# An antibody Fv against a Natronococcus multi-ubiquitin domain-containing protein

Target sequence: MPQSVIVNGEEILVGENTTITVLRKAAGISDETIAFYQTDNDVVRLLQDDDVITEQVPEGATIEFHPGQIGLRSEDHSNDTRR

Starting antibody: VH: QVQLPESGPRLVKPSETLSLTCSVSGESISNLFVSWTWIRQHPGKGLEWIGNISFLGRTHYSPSLKTRLTISIDTSKNQFYLRLNSATAADTAVYYCARNLNLDIGGKPRFNGMDVWGQGTTVTVSS VL: DIVMTQSPLSLPVTPGEPASISCRSSQSLVDKNGNNYLDWYLQKPGQSPQLLIYLASKRASGVPDRFSGSGSGTYFTLKISRVEAEDVGVYYCMQSLKFPRTFGQGTKVEIK

In silico complex, binder last:
Amino acid sequence: MPQSVIVNGEEILVGENTTITVLRKAAGISDETIAFYQTDNDVVRLLQDDDVITEQVPEGATIEFHPGQIGLRSEDHSNDTRR
Amino acid sequence: QVQLPESGPRLVKPSETLSLTCSVSGESISNLFVSWTWIRQHPGKGLEWIGNISFLGRTHYSPSLKTRLTISIDTSKNQFYLRLNSATAADTAVYYCARNLNLDIGGKPRFNGMDVWGQGTTVTVSS
Amino acid sequence: DIVMTQSPLSLPVTPGEPASISCRSSQSLVDKNGNNYLDWYLQKPGQSPQLLIYLASKRASGVPDRFSGSGSGTYFTLKISRVEAEDVGVYYCMQSLKFPRTFGQGTKVEIK
Repeated sequence: MPQSVIVNGEEILVGENTTITVLRKAAGISDETIAFYQTDNDVVRLLQDDDVITEQVPEGATIEFHPGQIGLRSEDHSNDTRR
Repeated sequence: QVQLPESGPRLVKPSETLSLTCSVSGESISNLFVSWTWIRQHPGKGLEWIGNISFLGRTHYSPSLKTRLTISIDTSKNQFYLRLNSATAADTAVYYCARNLNLDIGGKPRFNGMDVWGQGTTVTVSS
Repeated sequence: DIVMTQSPLSLPVTPGEPASISCRSSQSLVDKNGNNYLDWYLQKPGQSPQLLIYLASKRASGVPDRFSGSGSGTYFTLKISRVEAEDVGVYYCMQSLKFPRTFGQGTKVEIK
């Protein structure tokens, strides 16, 4: 069965192999934006271009696309453990 | 360095509105991964979560305060706000604002928790 | 609301000795991906709270490795392997799985 997601306020049906890349193309969304959805628990889940939508987001979720200036730099501090 | 000073009147009369400002410095309040959070602590008691607002404007409120509580954000001033109507003596507390980071990549959490807190401001509700 | 219950509520310690604090939740804190949304905070005397542990077992930035968290589901433990004088204060567990977020009552750690 196709799964629905919300993009820019519109319901879009996606197939079981539809990736974020395919959704961007279908919805006319720049590949310079960051794709994500916010869980019911306020966790922001980033979606990578090759992620399969039906595997990563729940039915009826709103997928957001945001300009690339977000707080990724604070993650760099927490992940620098290689010494 | 991120700092979150709270400000507002320290004395509020019963039935009036308790209004506080959290000024975010050292980063933009427009941080996708953040739920900007209010916490309070009654005299001699533990911590109580009051509510939050995400960058996208989604709010959650403590059920005990929900009917009187508004949390809002002004990105142009880099501030978020607490407004608690119809104050009573039971609202006397130290109020903290906090940055709550919540990020996951593909179901794997990278950050979680209130990692930056304001210094706290004491609000007394008394006639 | 998820009720968080800490034990003990008061914990006198001798510097150099280990300390352990438990936290029990009225509901499981595990999400569908197996992550436990349980955090630990320390409020030192006269200070704002600070994050120690998130997701049950991950140390926040700058937190010494003598602090460790463990547990899953409804039972969680914070351990301090060798207590230092600066570790005094009130420790709180908090669940961040559901709204409203809820804290334990706090455990006051003091030097004997």

The target is a multi-ubiquitin domain-containing protein from Natronococcus, possibly just one domain of it. The site centres on the strands and turn running from F36 to L46. At the start, the antibody's heavy CDR-H3 loop lies along V43 to L46, CDR-H1 and CDR-H2 reach F36, Q38 and D42, and the light CDR-L3 meets N41.

Antibody residues are marked heavy or light and numbered sequentially along each chain; unmarked residues belong to the target. Each trial alters the working design, the best one so far, and is compared with it. All structures and outcomes here are computed, and none has been tested in the laboratory.

1. What do heavy D104F and light F99L do, when the aspartate forms a salt bridge with R45 and backbone hydrogen bonds with V44 and L46, and the phenylalanine rests against N41 and D42? Predicted binding is reduced, so both swaps are dropped. The salt bridge and backbone bonds to V44 disappear, and the leucine reaches only N41. Losing the charge pair probably matters, though either swap could contribute.

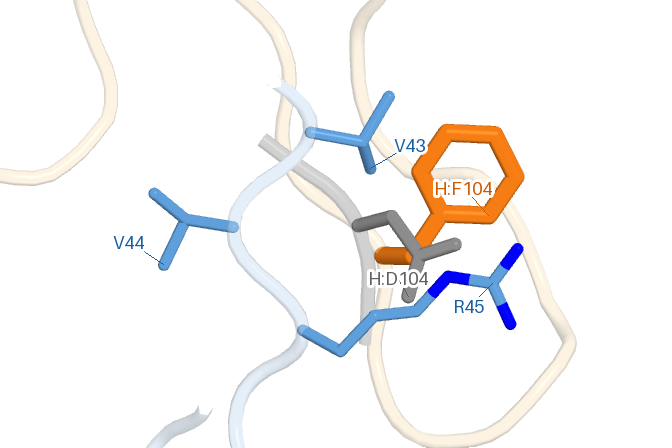
Heavy D104F beside V43, V44 and R45, with the old side chain gray, the new one orange and target residues blue. Here and below, any dashes link polar atoms that lie close in one sampled model; the text goes by what most predictions agree on, which may be fewer bonds.

2. How does heavy L103F fare, replacing a leucine that leans on L46? It improves predicted binding and enters the working design. The ring settles against V44, while heavy I105 reaches Q48 and heavy G106 gains a backbone hydrogen bond with L46. The larger hydrophobic group seems to seat the loop better along the strand.

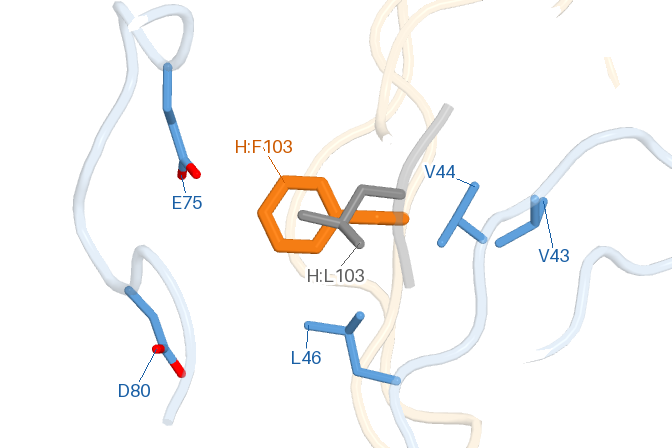
Heavy L103F with V43, V44 and L46.

3. What follows from heavy N31Q and heavy F33S, where the asparagine has no lasting contact and the phenylalanine covers V44 and L46? Predicted binding is reduced, and neither is kept. The glutamine finds no partner, and the serine only grazes V44 and L72. The likely cost is the lost cover over two hydrophobic side chains.

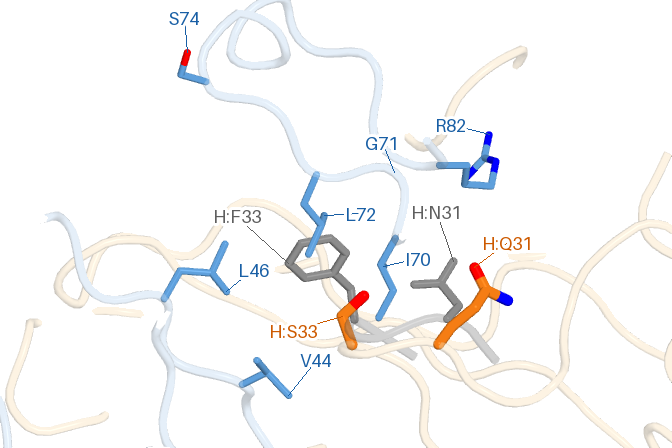
Heavy F33S and heavy N31Q, with V44, L46 and L72.

4. Heavy R58 meets Q38, bonds to the T39 backbone and pairs with D42, heavy K108 has no regular partner, and light F99 lies against N41 and D42. What happens with heavy R58L, heavy K108R and light F99N? Predicted binding is greatly reduced, and the set is discarded. The antibody shifts, the leucine merely brushes Q38, and heavy S35 loses its bond to D42. The new asparagine and light R101 both engage D42, apparently without making up for those losses.

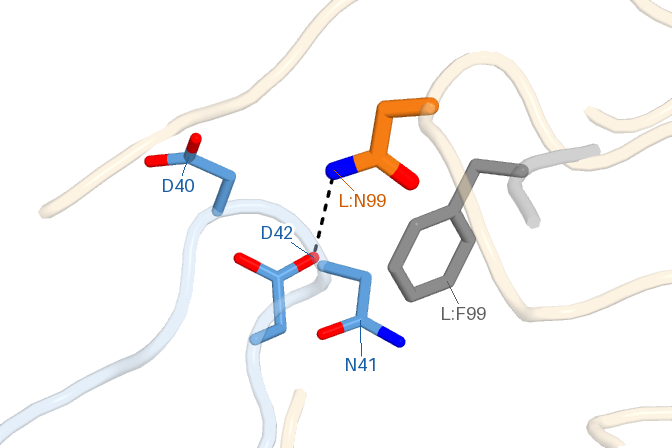
Light F99N with D40, N41 and D42.

5. What comes of heavy F33N, heavy G106Y and light K98Y, given that the phenylalanine covers V44 and L46, the glycine bonds to the L46 backbone, and the lysine skims N41? Predicted binding is sharply reduced, and all three are dropped. No reliable placement of the antibody emerges, so contacts cannot show which swap is responsible.

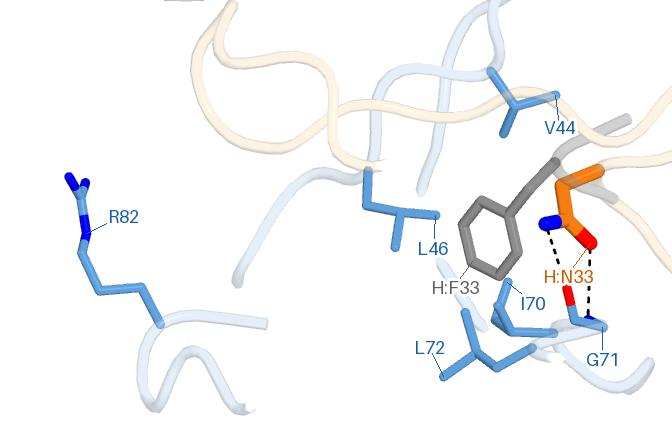
Heavy F33N with V44, L46 and L72.

6. Heavy N52 hydrogen-bonds to D42, so what does heavy N52R do? It reduces predicted binding, and the asparagine stays. The arginine forms a salt bridge with D42, but the antibody moves, breaking bonds from heavy R58 to T39, heavy H60 to D42 and light L97 to N41. The long side chain probably crowds a well-filled polar network.

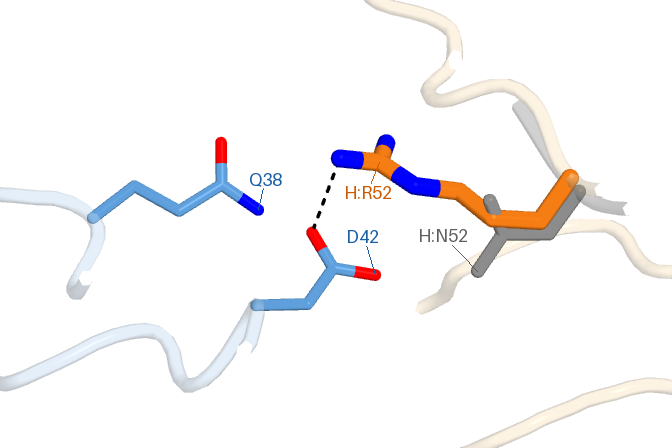
Heavy N52R with Q38 and D42.

7. What about heavy G106S and light N33Q, where the glycine bonds to the L46 backbone and the asparagine grazes R45? Predicted binding is improved, and both are carried forward. The serine keeps the L46 bond, adds hydrogen bonds to Q48 and D51, and bonds to Q56 through its backbone. The glutamine still only grazes R45, making the small hydroxyl side chain the likelier source of the gain.

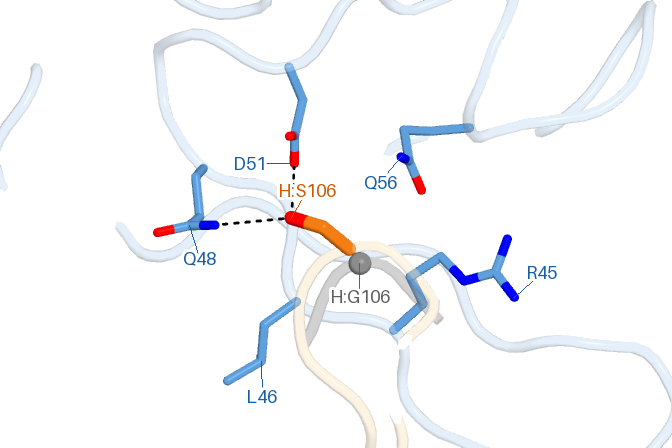
Heavy G106S with L46, Q48, D51 and Q56.

8. How do heavy R58L and heavy K108R fare without a light-chain swap, replacing the arginine that links Q38, T39 and D42 and the unengaged lysine? Predicted binding is reduced, and the pair is set aside. The antibody shifts, heavy H60 loses D42, and the new residues only brush Q38 and Q48, respectively. Leucine offers neither charge nor side-chain hydrogen bonds, which plausibly explains the loss.

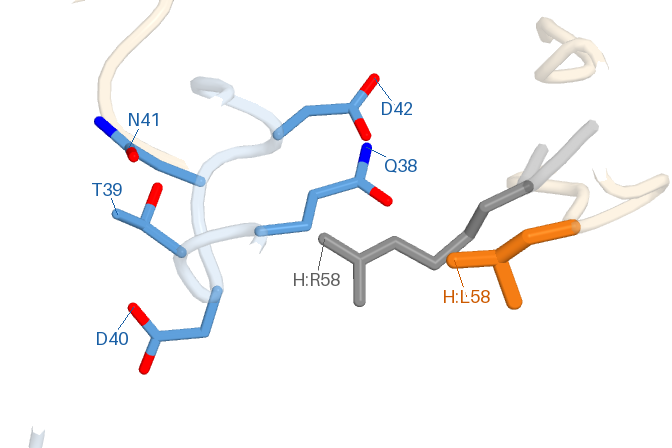
Heavy R58L with Q38, T39 and D42.

9. What is the effect of heavy F55L and heavy F111Q, when the first ring touches H66 and the second makes no lasting contact? Predicted binding is essentially unchanged, and the working design stands. Neither new residue holds onto the target, while heavy L56 picks up Q38. The H66 contact appears dispensable.

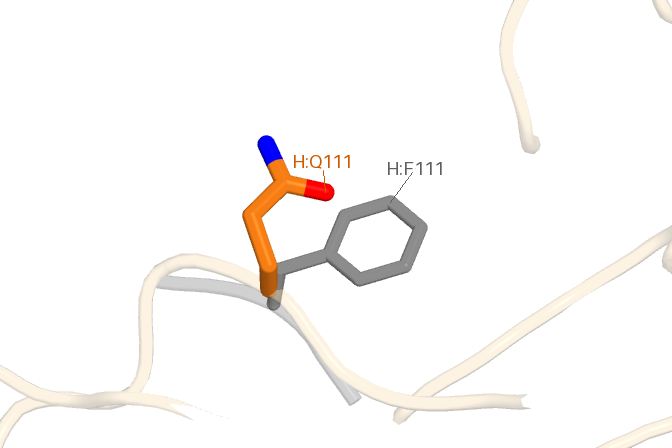
Heavy F111Q, with the old antibody laid onto the new pose and no target residue near enough to draw.

10. Heavy N102 shares a backbone hydrogen bond with V44; how does heavy N102Q compare? Predicted binding stays about the same, and the swap is not adopted. Glutamine preserves the bond and also touches V43. A contact made by the main chain probably depends little on the length of this amide side chain.

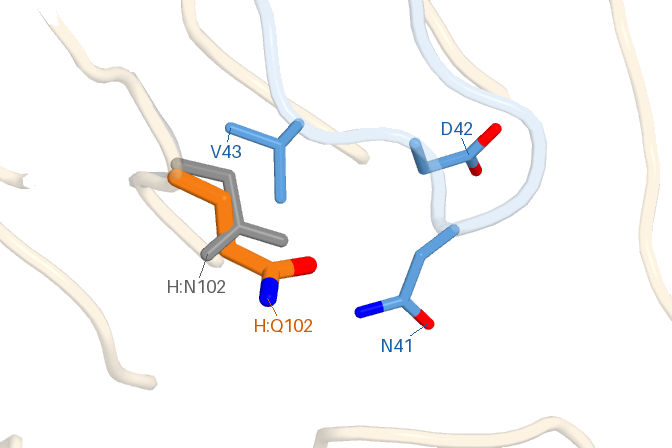
Heavy N102Q with N41, D42 and V43, the old antibody laid onto the new pose.

11. What does heavy S106G do alone, removing the serine that bonds to L46, Q48, D51 and Q56? Predicted binding is reduced, so serine remains. Glycine retains only the L46 backbone bond. With light Q33 still present, this isolates a benefit from the serine, most likely through its extra hydrogen bonds.

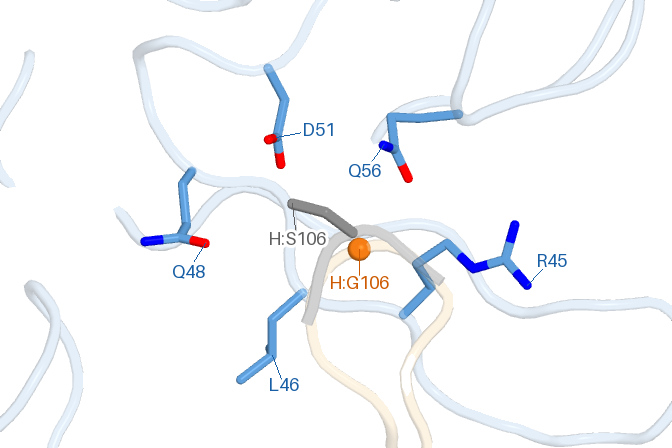
Heavy S106G with L46, Q48, D51 and Q56.

12. Heavy L32 lies against F36 and V44, heavy L56 touches F36, and heavy L101 has no regular partner. What results from heavy L32I, heavy L56T and heavy L101V? Predicted binding is improved, and all three join the working design. The antibody shifts, with the isoleucine against F36 and I70, the threonine skimming Q38 and the valine still unengaged. A better hydrophobic fit is possible, but the contacts do not single out a cause.

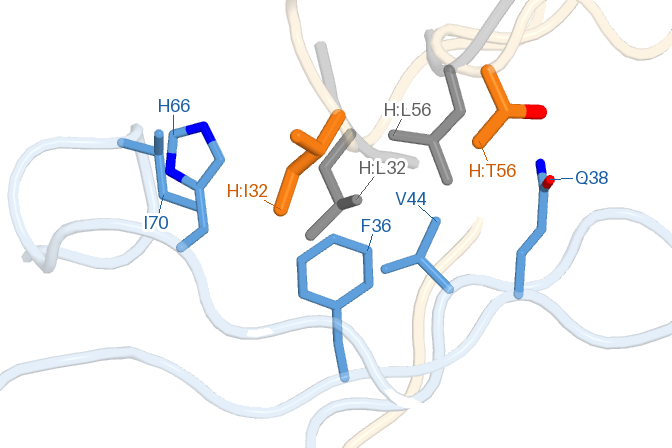
Heavy L32I and heavy L56T with F36, Q38, V44 and I70.

13. Heavy G107 sits just within reach of R45 and Q56, so what happens with heavy G107Y? Predicted binding is greatly reduced, and glycine is retained. The tyrosine touches R45 and Q56 and hydrogen-bonds to Y37 and the Q56 backbone, while heavy S106 loses its Q56 bond. These contacts hardly explain so large a drop; the loop may need glycine's small size or flexibility.

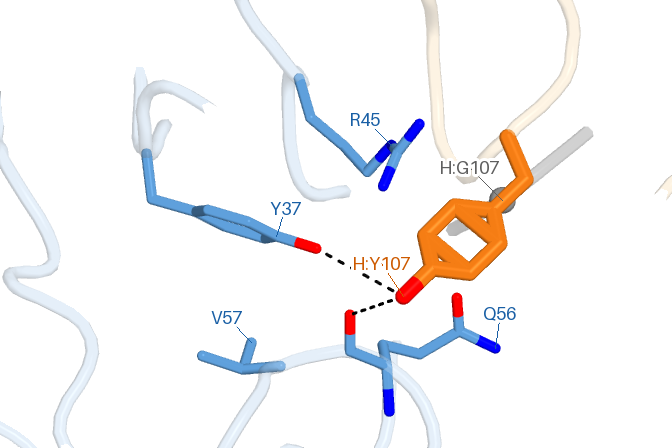
Heavy G107Y with Y37, R45 and Q56.

14. How do heavy F103L, heavy S106G and light V30L fare, when the phenylalanine rests on V44, the serine bonds to L46, Q48, D51 and Q56, and the valine makes no lasting contact? The result is a large reduction in predicted binding, and none is kept. The antibody shifts, heavy L103 moves to L46 and L72, heavy G106 holds only L46, and light L30 finds no partner. Undoing two earlier gains together probably accounts for much of this.

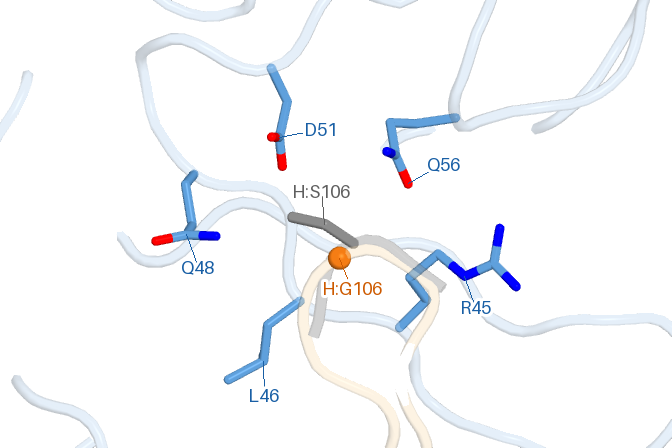
Heavy S106G with R45, L46, Q48, D51 and Q56.

15. Heavy S54 brushes Q38, heavy R58 bonds to Q38, T39 and D42, and heavy F103 rests on V44. What do heavy S54V, heavy R58N and heavy F103L do? They greatly reduce predicted binding and are discarded. As the antibody shifts, the valine only grazes Q38 and D42, the asparagine holds nothing, and the leucine turns to L46. Although polar, asparagine is probably too short to replace the arginine, and it lacks the charge; the lost ring may add to the cost.

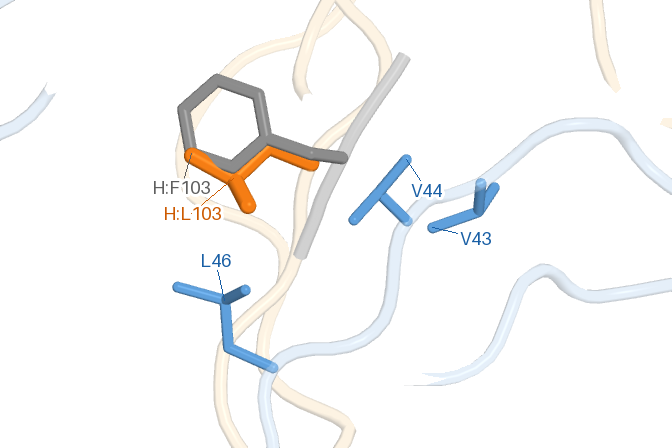
Heavy F103L with V43, V44 and L46.

16. What follows from heavy N102P and heavy D104E, where both old residues touch V43 and bond to the V44 backbone, and the aspartate also holds R45 and L46? Predicted binding is sharply reduced, and the working design is left as it was. Those contacts all survive, while heavy S35 loses D42 and heavy G107 gains a bond to Q56. This leaves the size of the loss unexplained, though a rigid proline or longer acid could strain the loop.

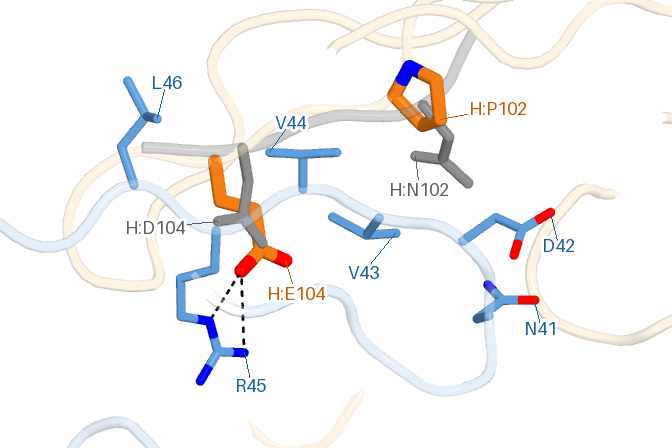
Heavy D104E and heavy N102P with V43, V44, R45 and L46.

The best design is the one from trial 12, carrying heavy L32I, L56T, L101V, L103F and G106S, plus light N33Q. Its predicted binding is greatly improved over the start, and its interface is modelled with confidence.

Final antibody: VH: QVQLPESGPRLVKPSETLSLTCSVSGESISNIFVSWTWIRQHPGKGLEWIGNISFTGRTHYSPSLKTRLTISIDTSKNQFYLRLNSATAADTAVYYCARNVNFDISGKPRFNGMDVWGQGTTVTVSS VL: DIVMTQSPLSLPVTPGEPASISCRSSQSLVDKQGNNYLDWYLQKPGQSPQLLIYLASKRASGVPDRFSGSGSGTYFTLKISRVEAEDVGVYYCMQSLKFPRTFGQGTKVEIK

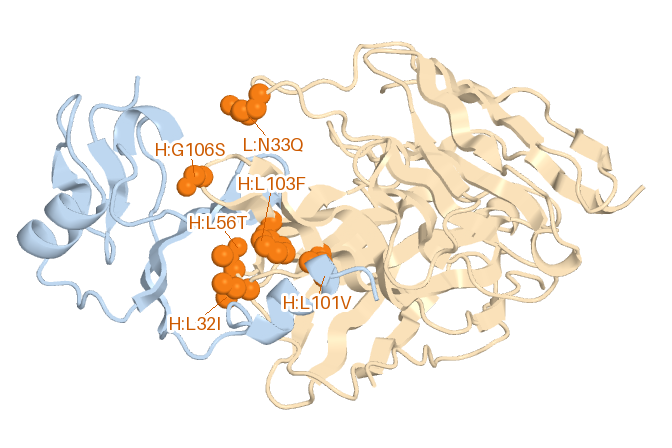
The final complex, with the target pale blue, the antibody pale orange and side chains that differ from the start as orange spheres.

For this target, the predictions favor a CDR-H3 that pairs its backbone with V44 and L46, with aspartate at heavy 104 facing R45, serine at heavy 106 reaching Q48 and D51, and glycine at heavy 107. They favor aromatic rings at heavy 33 and 103 over the hydrophobic patch around V44, and accommodate a branched hydrophobic residue at heavy 32 against F36 and I70.

Around D42, the favored arrangement is a long, positive arginine at heavy 58 alongside the hydrogen-bonding heavy S35, N52 and H60, with light F99 and R101 meeting N41. Heavy 55 and 111 seem tolerant, as does glutamine at heavy 102. The predictions argue against bulk at heavy 52 or 107, shorter neutral residues at heavy 58, small polar residues at heavy 33, and proline at heavy 102 combined with glutamate at heavy 104.